Student: The target is BioC from Clostridia, a malonyl-CoA O-methyltransferase of biotin synthesis. Its sequence is: MNRHPGGEEQTIHLLKRIELKKGMKALDLGAGEGETVRIMKAFGLNVQGVDLAPRSSEVQRGDFLDLQYAADSMDLCISQCAFFVSRDQKKAVSECWRVLKKGGFLLLSDLDPGNLLEIVKETGFTILCQEDQTALWREYYLDAIWNDSFCCEDHKLLQKEYKGRKIGYIMIVGRKE

The starting design is a 78-residue minibinder: NRRFSARAVPAGPDELYVSISMVDADGEIVILRIRRMTREQAKRIFAGLIDYLRQYADLNRPDVRESIRRLQELIREL

The two are predicted to dock like this:
């Protein structure tokens, strides 16, 4: 079961939106089992995964709403289908801004209640590209239902606070100028 | 025009073959997913499909409302 819409293929697509350089310091925020950490290591990146509930020794326990990294210390932050369930996408994006160096990149894909792109712009990122990926999310959601594997928190949040409301999914690549 | 439907048929004492399908533009039934599962798994999947349709389908369409009604009936029958 993929841990986010589009699985490994989508992770590689997202990484390829920028020119990766060997040794870039990167954070994978909401890293879970560490799949994206391993992919990024295969690209030659110096990566750490962060998750509230890590399921791999390659992932550090941490809260992306309050990162334990210095300002201006990272070249790259990546997060996939993780910020929405924190209920504070704005704080998550602002922590990415804080820890990124000038010239650093945010690679983000997440559920979009309608204002995620605005949040990223208002935080200060220059938008390099964006893609509507709602179709990838719809397929992922259907697979999660079918496999009886839908995350309790995602399910509860969508049912309780977004019932009957159309929620999209968006990929955003931003640069801290 | 896509019509989304689900079916459940007996496969064993407490198990069913469950499928979800659509009807394509030519009127052909296309099975999107099919597997064997327990009665309780089927109920959870059908409830999830109702939530999916409410989230992403046009509820003003009569065929969408009928799909939801049929899923609710399947849950009650199981």
């Amino acid at each position: 079961m993929n841990r986010h819409p589009g699985g490994e293929e989508q992770t590689i697509h997202l990484l390829k939106r920028i020119e990766l350089k060997k040794g870039m310091k990167a954070l994978d925020l909401g890293a879970g089992e560490g799949e994206t950490v391993r992919i990024m290591k295969a690209f030659g990146l110096n990566v750490q995964g962060v998750d509230l509930a890590p399921r791999s020794s390659e992932v550090q326990r941490g809260d992306f709403l309050d990162l334990q990294y210095a300002a201006d210390s990272m070249d790259l932050c990546i997060s996939q289908c993780a910020f929405f369930v924190s209920r504070d996408q704005k704080k998550a994006v602002s922590e990415c801004w804080r820890v990124l160096k000038k010239g650093g990149f945010l690679l983000l894909s997440d559920l979009d209640p309608g204002n995620l792109l605005e949040i990223v712009k208002e935080t200060g990122f220059t938008i390099l590209c964006q893609e509507d990926q709602t179709a990838l999310w719809r397929e992922y959601y259907l697979d999660a239902i079918w496999n009886d594997s839908f995350c309790c928190e995602d399910h509860k949040l969508l049912q309780k606070e977004y019932k009957g409301r159309k929620i999209g999914y968006i990929m955003i690549v931003g640069r801290k100028e | 025009n896509r019509r989304f439907s689900a079916r459940a048929v007996p496969a064993g004492p407490d198990e069913l073959y469950v499928s979800i399908s659509m009807v394509d533009a030519d009127g052909e039934i296309v099975i999107l997913r099919i597997r064997r599962m327990t009665r309780e798994q089927a109920k959870r999947i059908f409830a999830g499909l109702i939530d999916y349709l409410r989230q992403y389908a046009d509820l003003n369409r009569p065929d969408v409302r009928e799909s939801i009604r049929r899923l609710q009936e399947l849950i009650r029958e199981l």

Where does it sit?

Tutor: On a largely helical surface that includes the target's R138, L142, I145, W146 and H155, along with loop residues such as D148 and F150. All the structures and binding effects we discuss are computed predictions, not measurements. Each mutant is built on and compared with the best design so far, which we call the template.

Student: The binder's loop residue R33 forms salt bridges with target E139 and D143 and lies against L142 and W146. What does R33M do?

Tutor: It is predicted to weaken binding, so the template stays. Methionine cannot form those salt bridges, but the mutant has no reliable placement on the target, so the cause is uncertain.

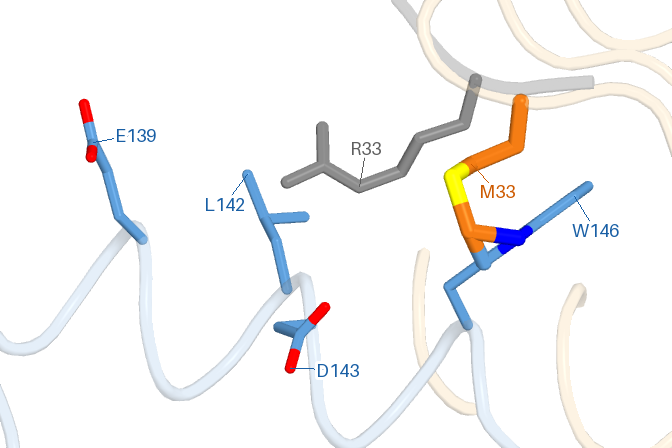
R33M beside target E139, L142, D143 and W146, with the old side chain gray, the new one orange and target residues blue. Dashes in these pictures mark polar contacts in a single prediction; the text follows the consensus of the predictions, so the two can differ.

Student: In the binder's first helix, I45 rests on target I145 and W146. How about I45V?

Tutor: Predicted binding is about the same, and we keep I45. Valine reaches both partners, so a slightly smaller beta-branched side chain seems sufficient.

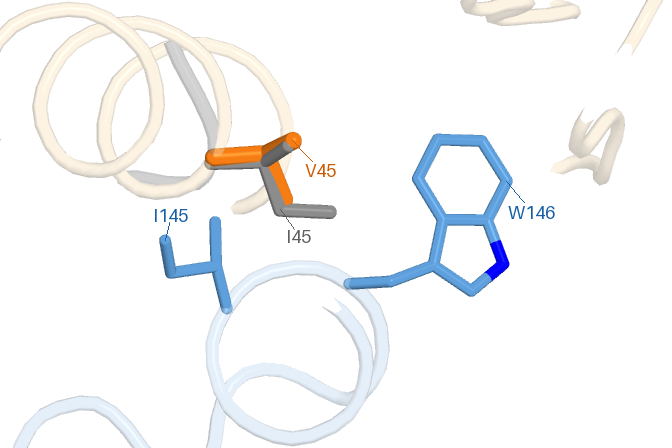
I45V beside target I145 and W146.

Student: G48, in the same helix, only grazes target I145. What happens with G48K?

Tutor: Predicted binding is stronger, and this becomes the template. The lysine lies along target I145 and H155 and hydrogen-bonds to the F150 backbone. Binder D51 and Y52 also gain hydrogen bonds, to target H155 and the R138 backbone respectively. Lysine's hydrocarbon stem probably covers surface that glycine leaves bare, while its amine reaches a carbonyl.

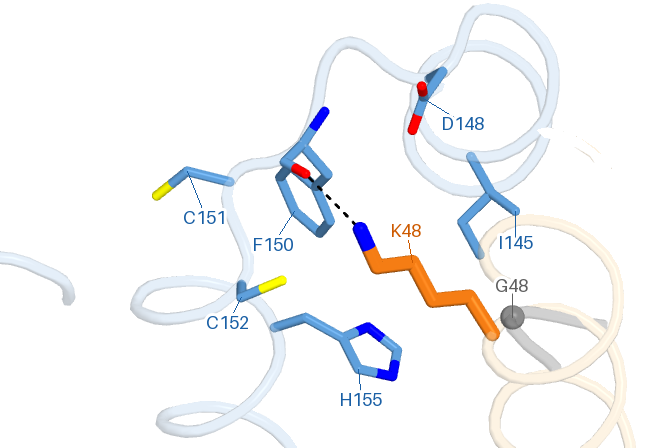
G48K among target I145, D148, F150 and H155.

Student: Next is I34A/K48R/Q72E. Besides changing that lysine, it alters loop residue I34, which skims target W146, and Q72 in the second helix, which has no lasting target contact.

Tutor: The combination is predicted to strengthen binding, and all three edits enter the template. R48 stays against target I145 and forms a salt bridge with D148, giving up the F150 bond. A34 and E72 make little or no contact. The salt bridge might help, but this mutant cannot assign credit to any one edit.

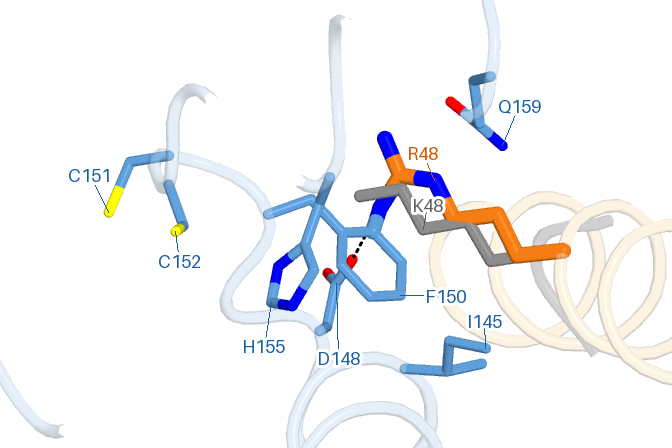
K48R among target I145, D148, F150 and H155.

Student: Back to binder R33, still paired with target E139 and D143 and touching L142 and W146. And R33P?

Tutor: Predicted binding is stronger, so proline is carried forward. The salt bridges go, but the backbone at P33 hydrogen-bonds to target W146. Binder D24 gains a salt bridge to target R138, A25 leans on that arginine, and V30 meets target L142, although Y52 loses its bond to the R138 backbone. Methionine also removes the charge, so the benefit more likely comes from proline restricting the loop to a suitable shape.

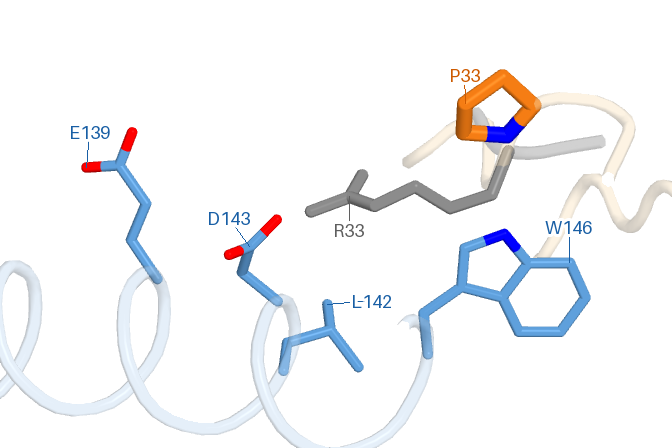
R33P near target E139, L142, D143 and W146.

Student: What about D24L/D26L/L32Q? On the binder's strands, D24 pairs with target R138, and L32 covers target L142 and W146. Loop residue D26 hardly reaches R138.

Tutor: Here predicted binding is weaker, and the template stands. L24 has no salt bridge, Q32 keeps only target W146, and P33 loses its hydrogen bond. Binder L26 and E28 pick up target R138, apparently without compensating. Lost charge pairing and lost hydrophobic contact could both contribute.

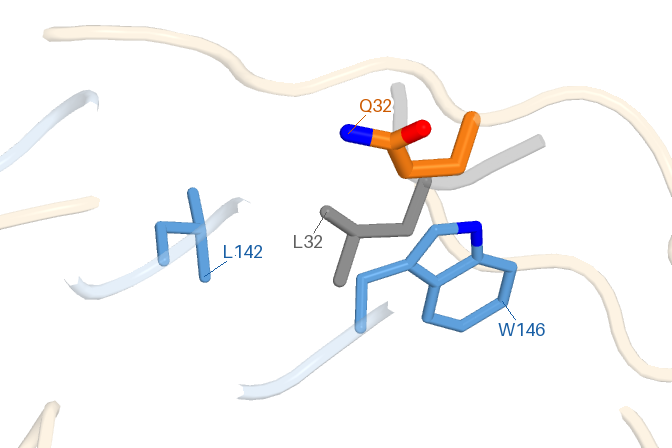
L32Q beside target L142 and W146.

Student: V18, on the binder's second strand, touches target W146. Does V18I matter?

Tutor: Predicted binding is essentially unchanged, so V18 stays. Isoleucine only brushes the tryptophan, and binder R48 loses a hydrogen bond it has in the template to target H155. The extra carbon seems to offer nothing.

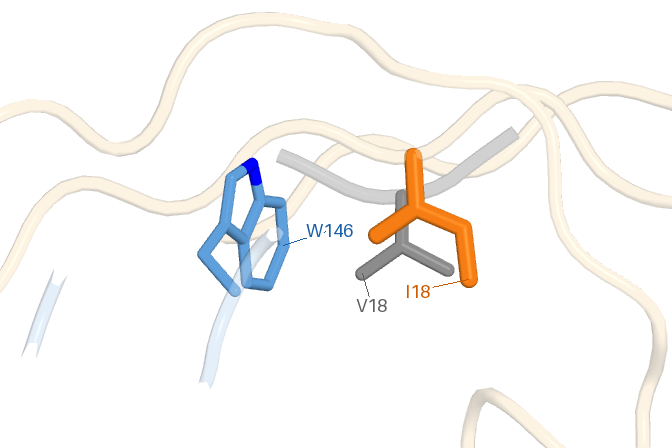
V18I beside target W146.

Student: R35, on the fourth strand, lies against target W146 and hydrogen-bonds to its backbone. What of R35S?

Tutor: Predicted binding is far weaker, with no dependable bound structure, and we keep R35. Serine is presumably too short to both cover the tryptophan and reach its backbone.

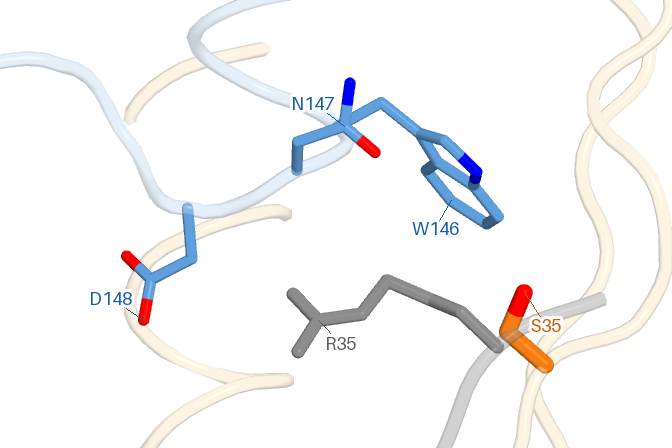
R35S near target W146, N147 and D148.

Student: Binder I45 now contacts target W146 and D148. How does I45L fare?

Tutor: It is predicted to weaken binding greatly and is dropped. No trustworthy placement emerges to show its contacts. Since valine is tolerated on an earlier template, shape is a plausible explanation: isoleucine and valine branch next to the backbone, while leucine carries its bulk farther out.

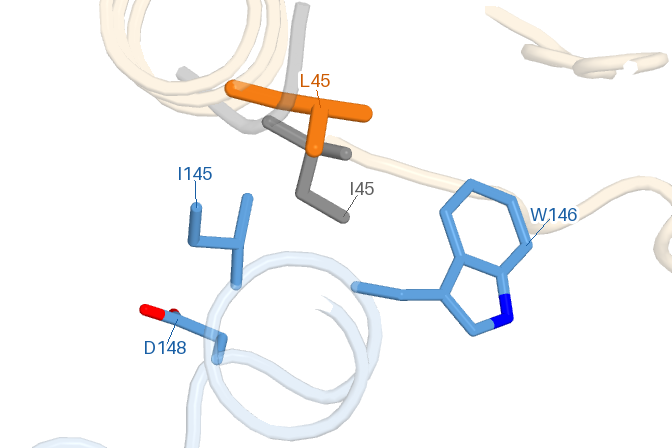
I45L beside target I145, W146 and D148.

Student: One helical turn along, L49 sits on target I145 and W146. What does L49N do?

Tutor: Predicted binding is much weaker, so L49 remains. Asparagine scarcely meets target L142, I145 and W146. Binder D24 loses its salt bridge and R35 its backbone hydrogen bond, though other polar contacts appear. A polar amide probably suits this hydrophobic patch poorly.

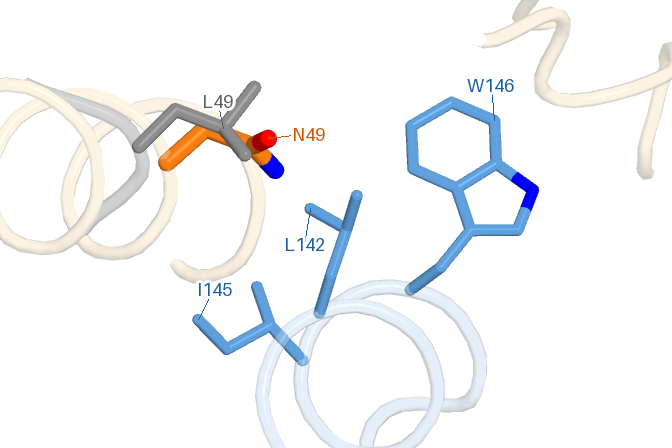
L49N beside target L142, I145 and W146.

Student: The binder's loop residue A25 leans on target R138. And A25Q?

Tutor: That edit is predicted to weaken binding and is not kept. Glutamine still touches R138 and binder M22 gains target L142, but the D24 salt bridge and the V30 contact disappear. The larger side chain may shift how the binder sits.

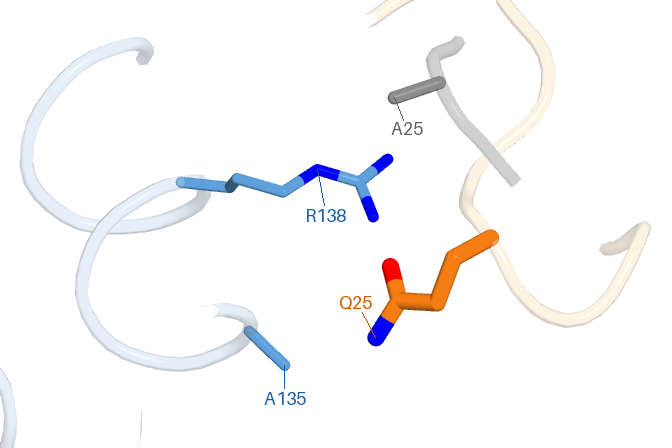
A25Q near target A135 and R138, with the old binder overlaid on the new pose.

Student: Its neighbor D26 makes only glancing contact with target R138. What about D26Y?

Tutor: Predicted binding is weaker, and D26 stays. Tyrosine contacts target A135 and R138 and hydrogen-bonds to the latter, so the contacts do not explain the result. Losing a negative charge near the arginine is one possibility.

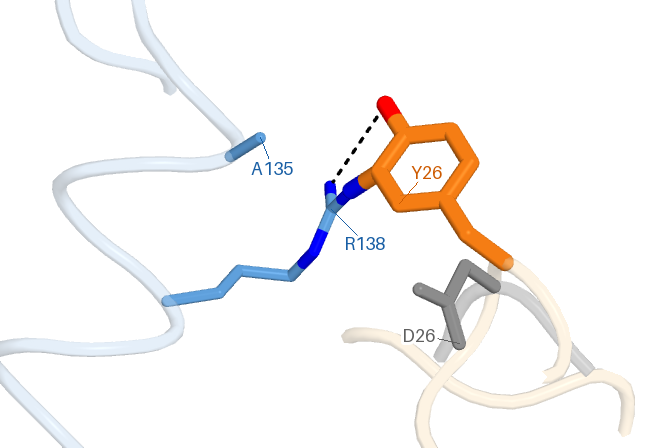
D26Y near target A135 and R138.

Student: Binder R48 touches target I145 and H155, hydrogen-bonds to H155 and pairs with D148. What if R48K restores the lysine?

Tutor: Predicted binding is stronger, giving a new template. K48 keeps the I145 and H155 packing and bonds to the target's F150 backbone again. Binder D51 bonds to target H155, and Q55 trades the target's R165 backbone for the L158 backbone and Q159. This network seems to suit the site better than the salt bridge. It also hints that the earlier triple mutant owes its gain to I34A or Q72E, though the template has since acquired P33.

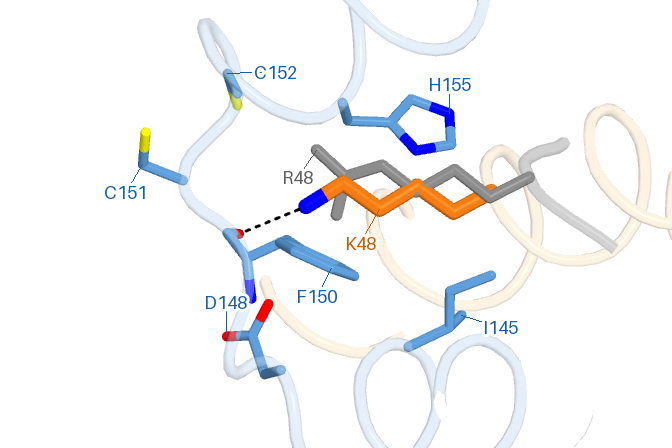
R48K among target I145, D148, F150 and H155.

Student: Consider L32Y/P33W/R35Y. All three old residues engage target W146, and L32 also meets L142.

Tutor: Together they are predicted to weaken binding severely, and none is kept. The mutant has no reliable bound position. Three aromatics may crowd the tryptophan while removing the proline's constraint and the arginine's hydrogen bond, but their effects cannot be separated.

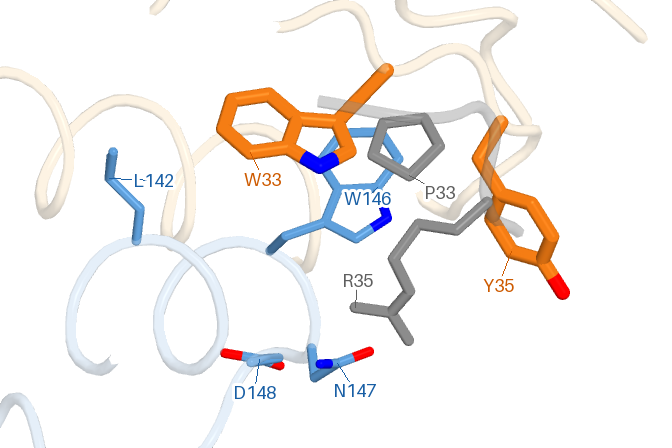
R35Y and P33W near target L142, W146, N147 and D148.

Student: Q41, in the binder's first helix, hydrogen-bonds to target D148. How about Q41S?

Tutor: Predicted binding holds about level, so Q41 stays. Serine bonds to D148 too, suggesting that either polar side chain can serve.

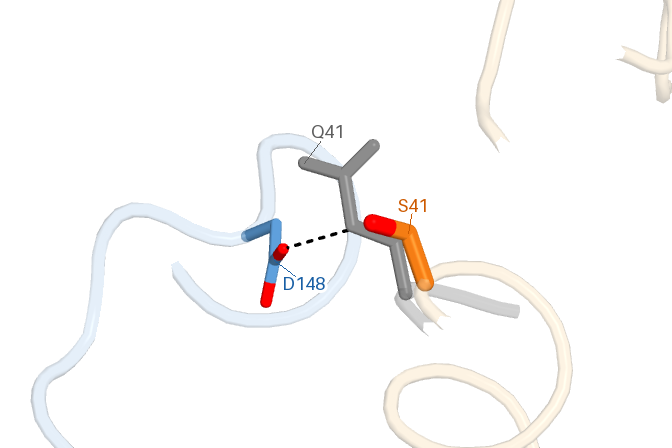
Q41S beside target D148.

Student: And R2S/I20A/K48R? Loop residue R2 has no persistent target contact, I20 on the second strand touches target W146, and K48 engages target I145, F150 and H155.

Tutor: Predicted binding is weaker, leaving the template as it is. S2 remains uninvolved, A20 still touches W146, and R48 swaps the F150 bond for the D148 salt bridge. Binder D26 replaces D24 in pairing with target R138, and the bonds from D51 to target H155 and Q55 to target L158 are lost. This fits a preference for lysine at 48, though the other edits may contribute.

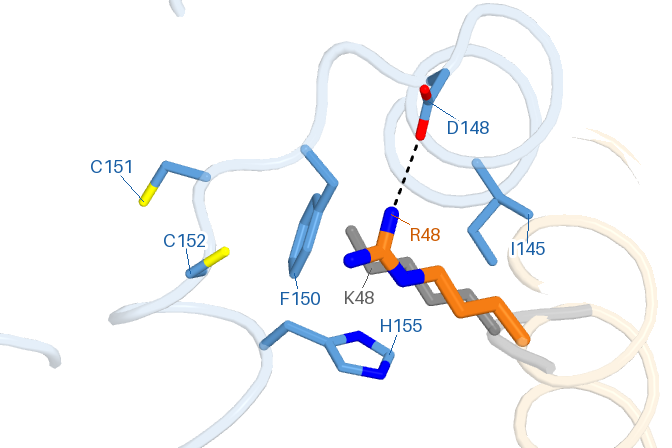
K48R near target I145, D148, F150 and H155.

Student: Which design comes out best overall?

Tutor: The one carrying R33P/I34A/G48K/Q72E, whose predicted binding is far stronger than the start's, with a confidently modelled interface: NRRFSARAVPAGPDELYVSISMVDADGEIVILPARRMTREQAKRIFAKLIDYLRQYADLNRPDVRESIRRLEELIREL

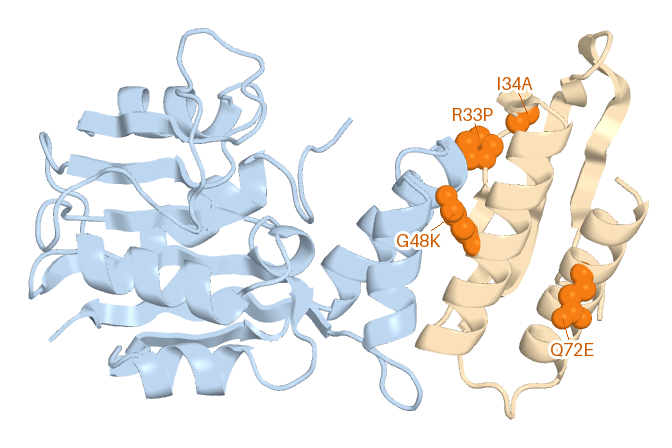
The whole final complex, with the target pale blue, the binder pale orange and side chains that differ from the start as orange spheres.

Student: So what does this target want from a binder?

Tutor: The predictions favor close hydrophobic cover over target L142, I145 and W146. Binder V18, I20, V30, L32, M37 and Y52 contribute, together with a beta-branched residue at 45 and leucine at 49. Around W146 they also favor proline at binder position 33 and arginine at 35, each making a hydrogen bond that involves backbone.

At the rim, they favor lysine at 48 reaching the target's F150 backbone, with binder D51, Q55 and Y56 making further hydrogen bonds. Target D148 pairs with binder R44 and accepts either glutamine or serine at 41. Near target R138, they favor a small residue at 25 and aspartate at 26, and probably at 24, though that position is never changed alone.

They disfavor methionine at 33, serine at 35, leucine at 45, asparagine at 49 and a cluster of aromatics around target W146. An added contact or salt bridge does not by itself mean stronger predicted binding.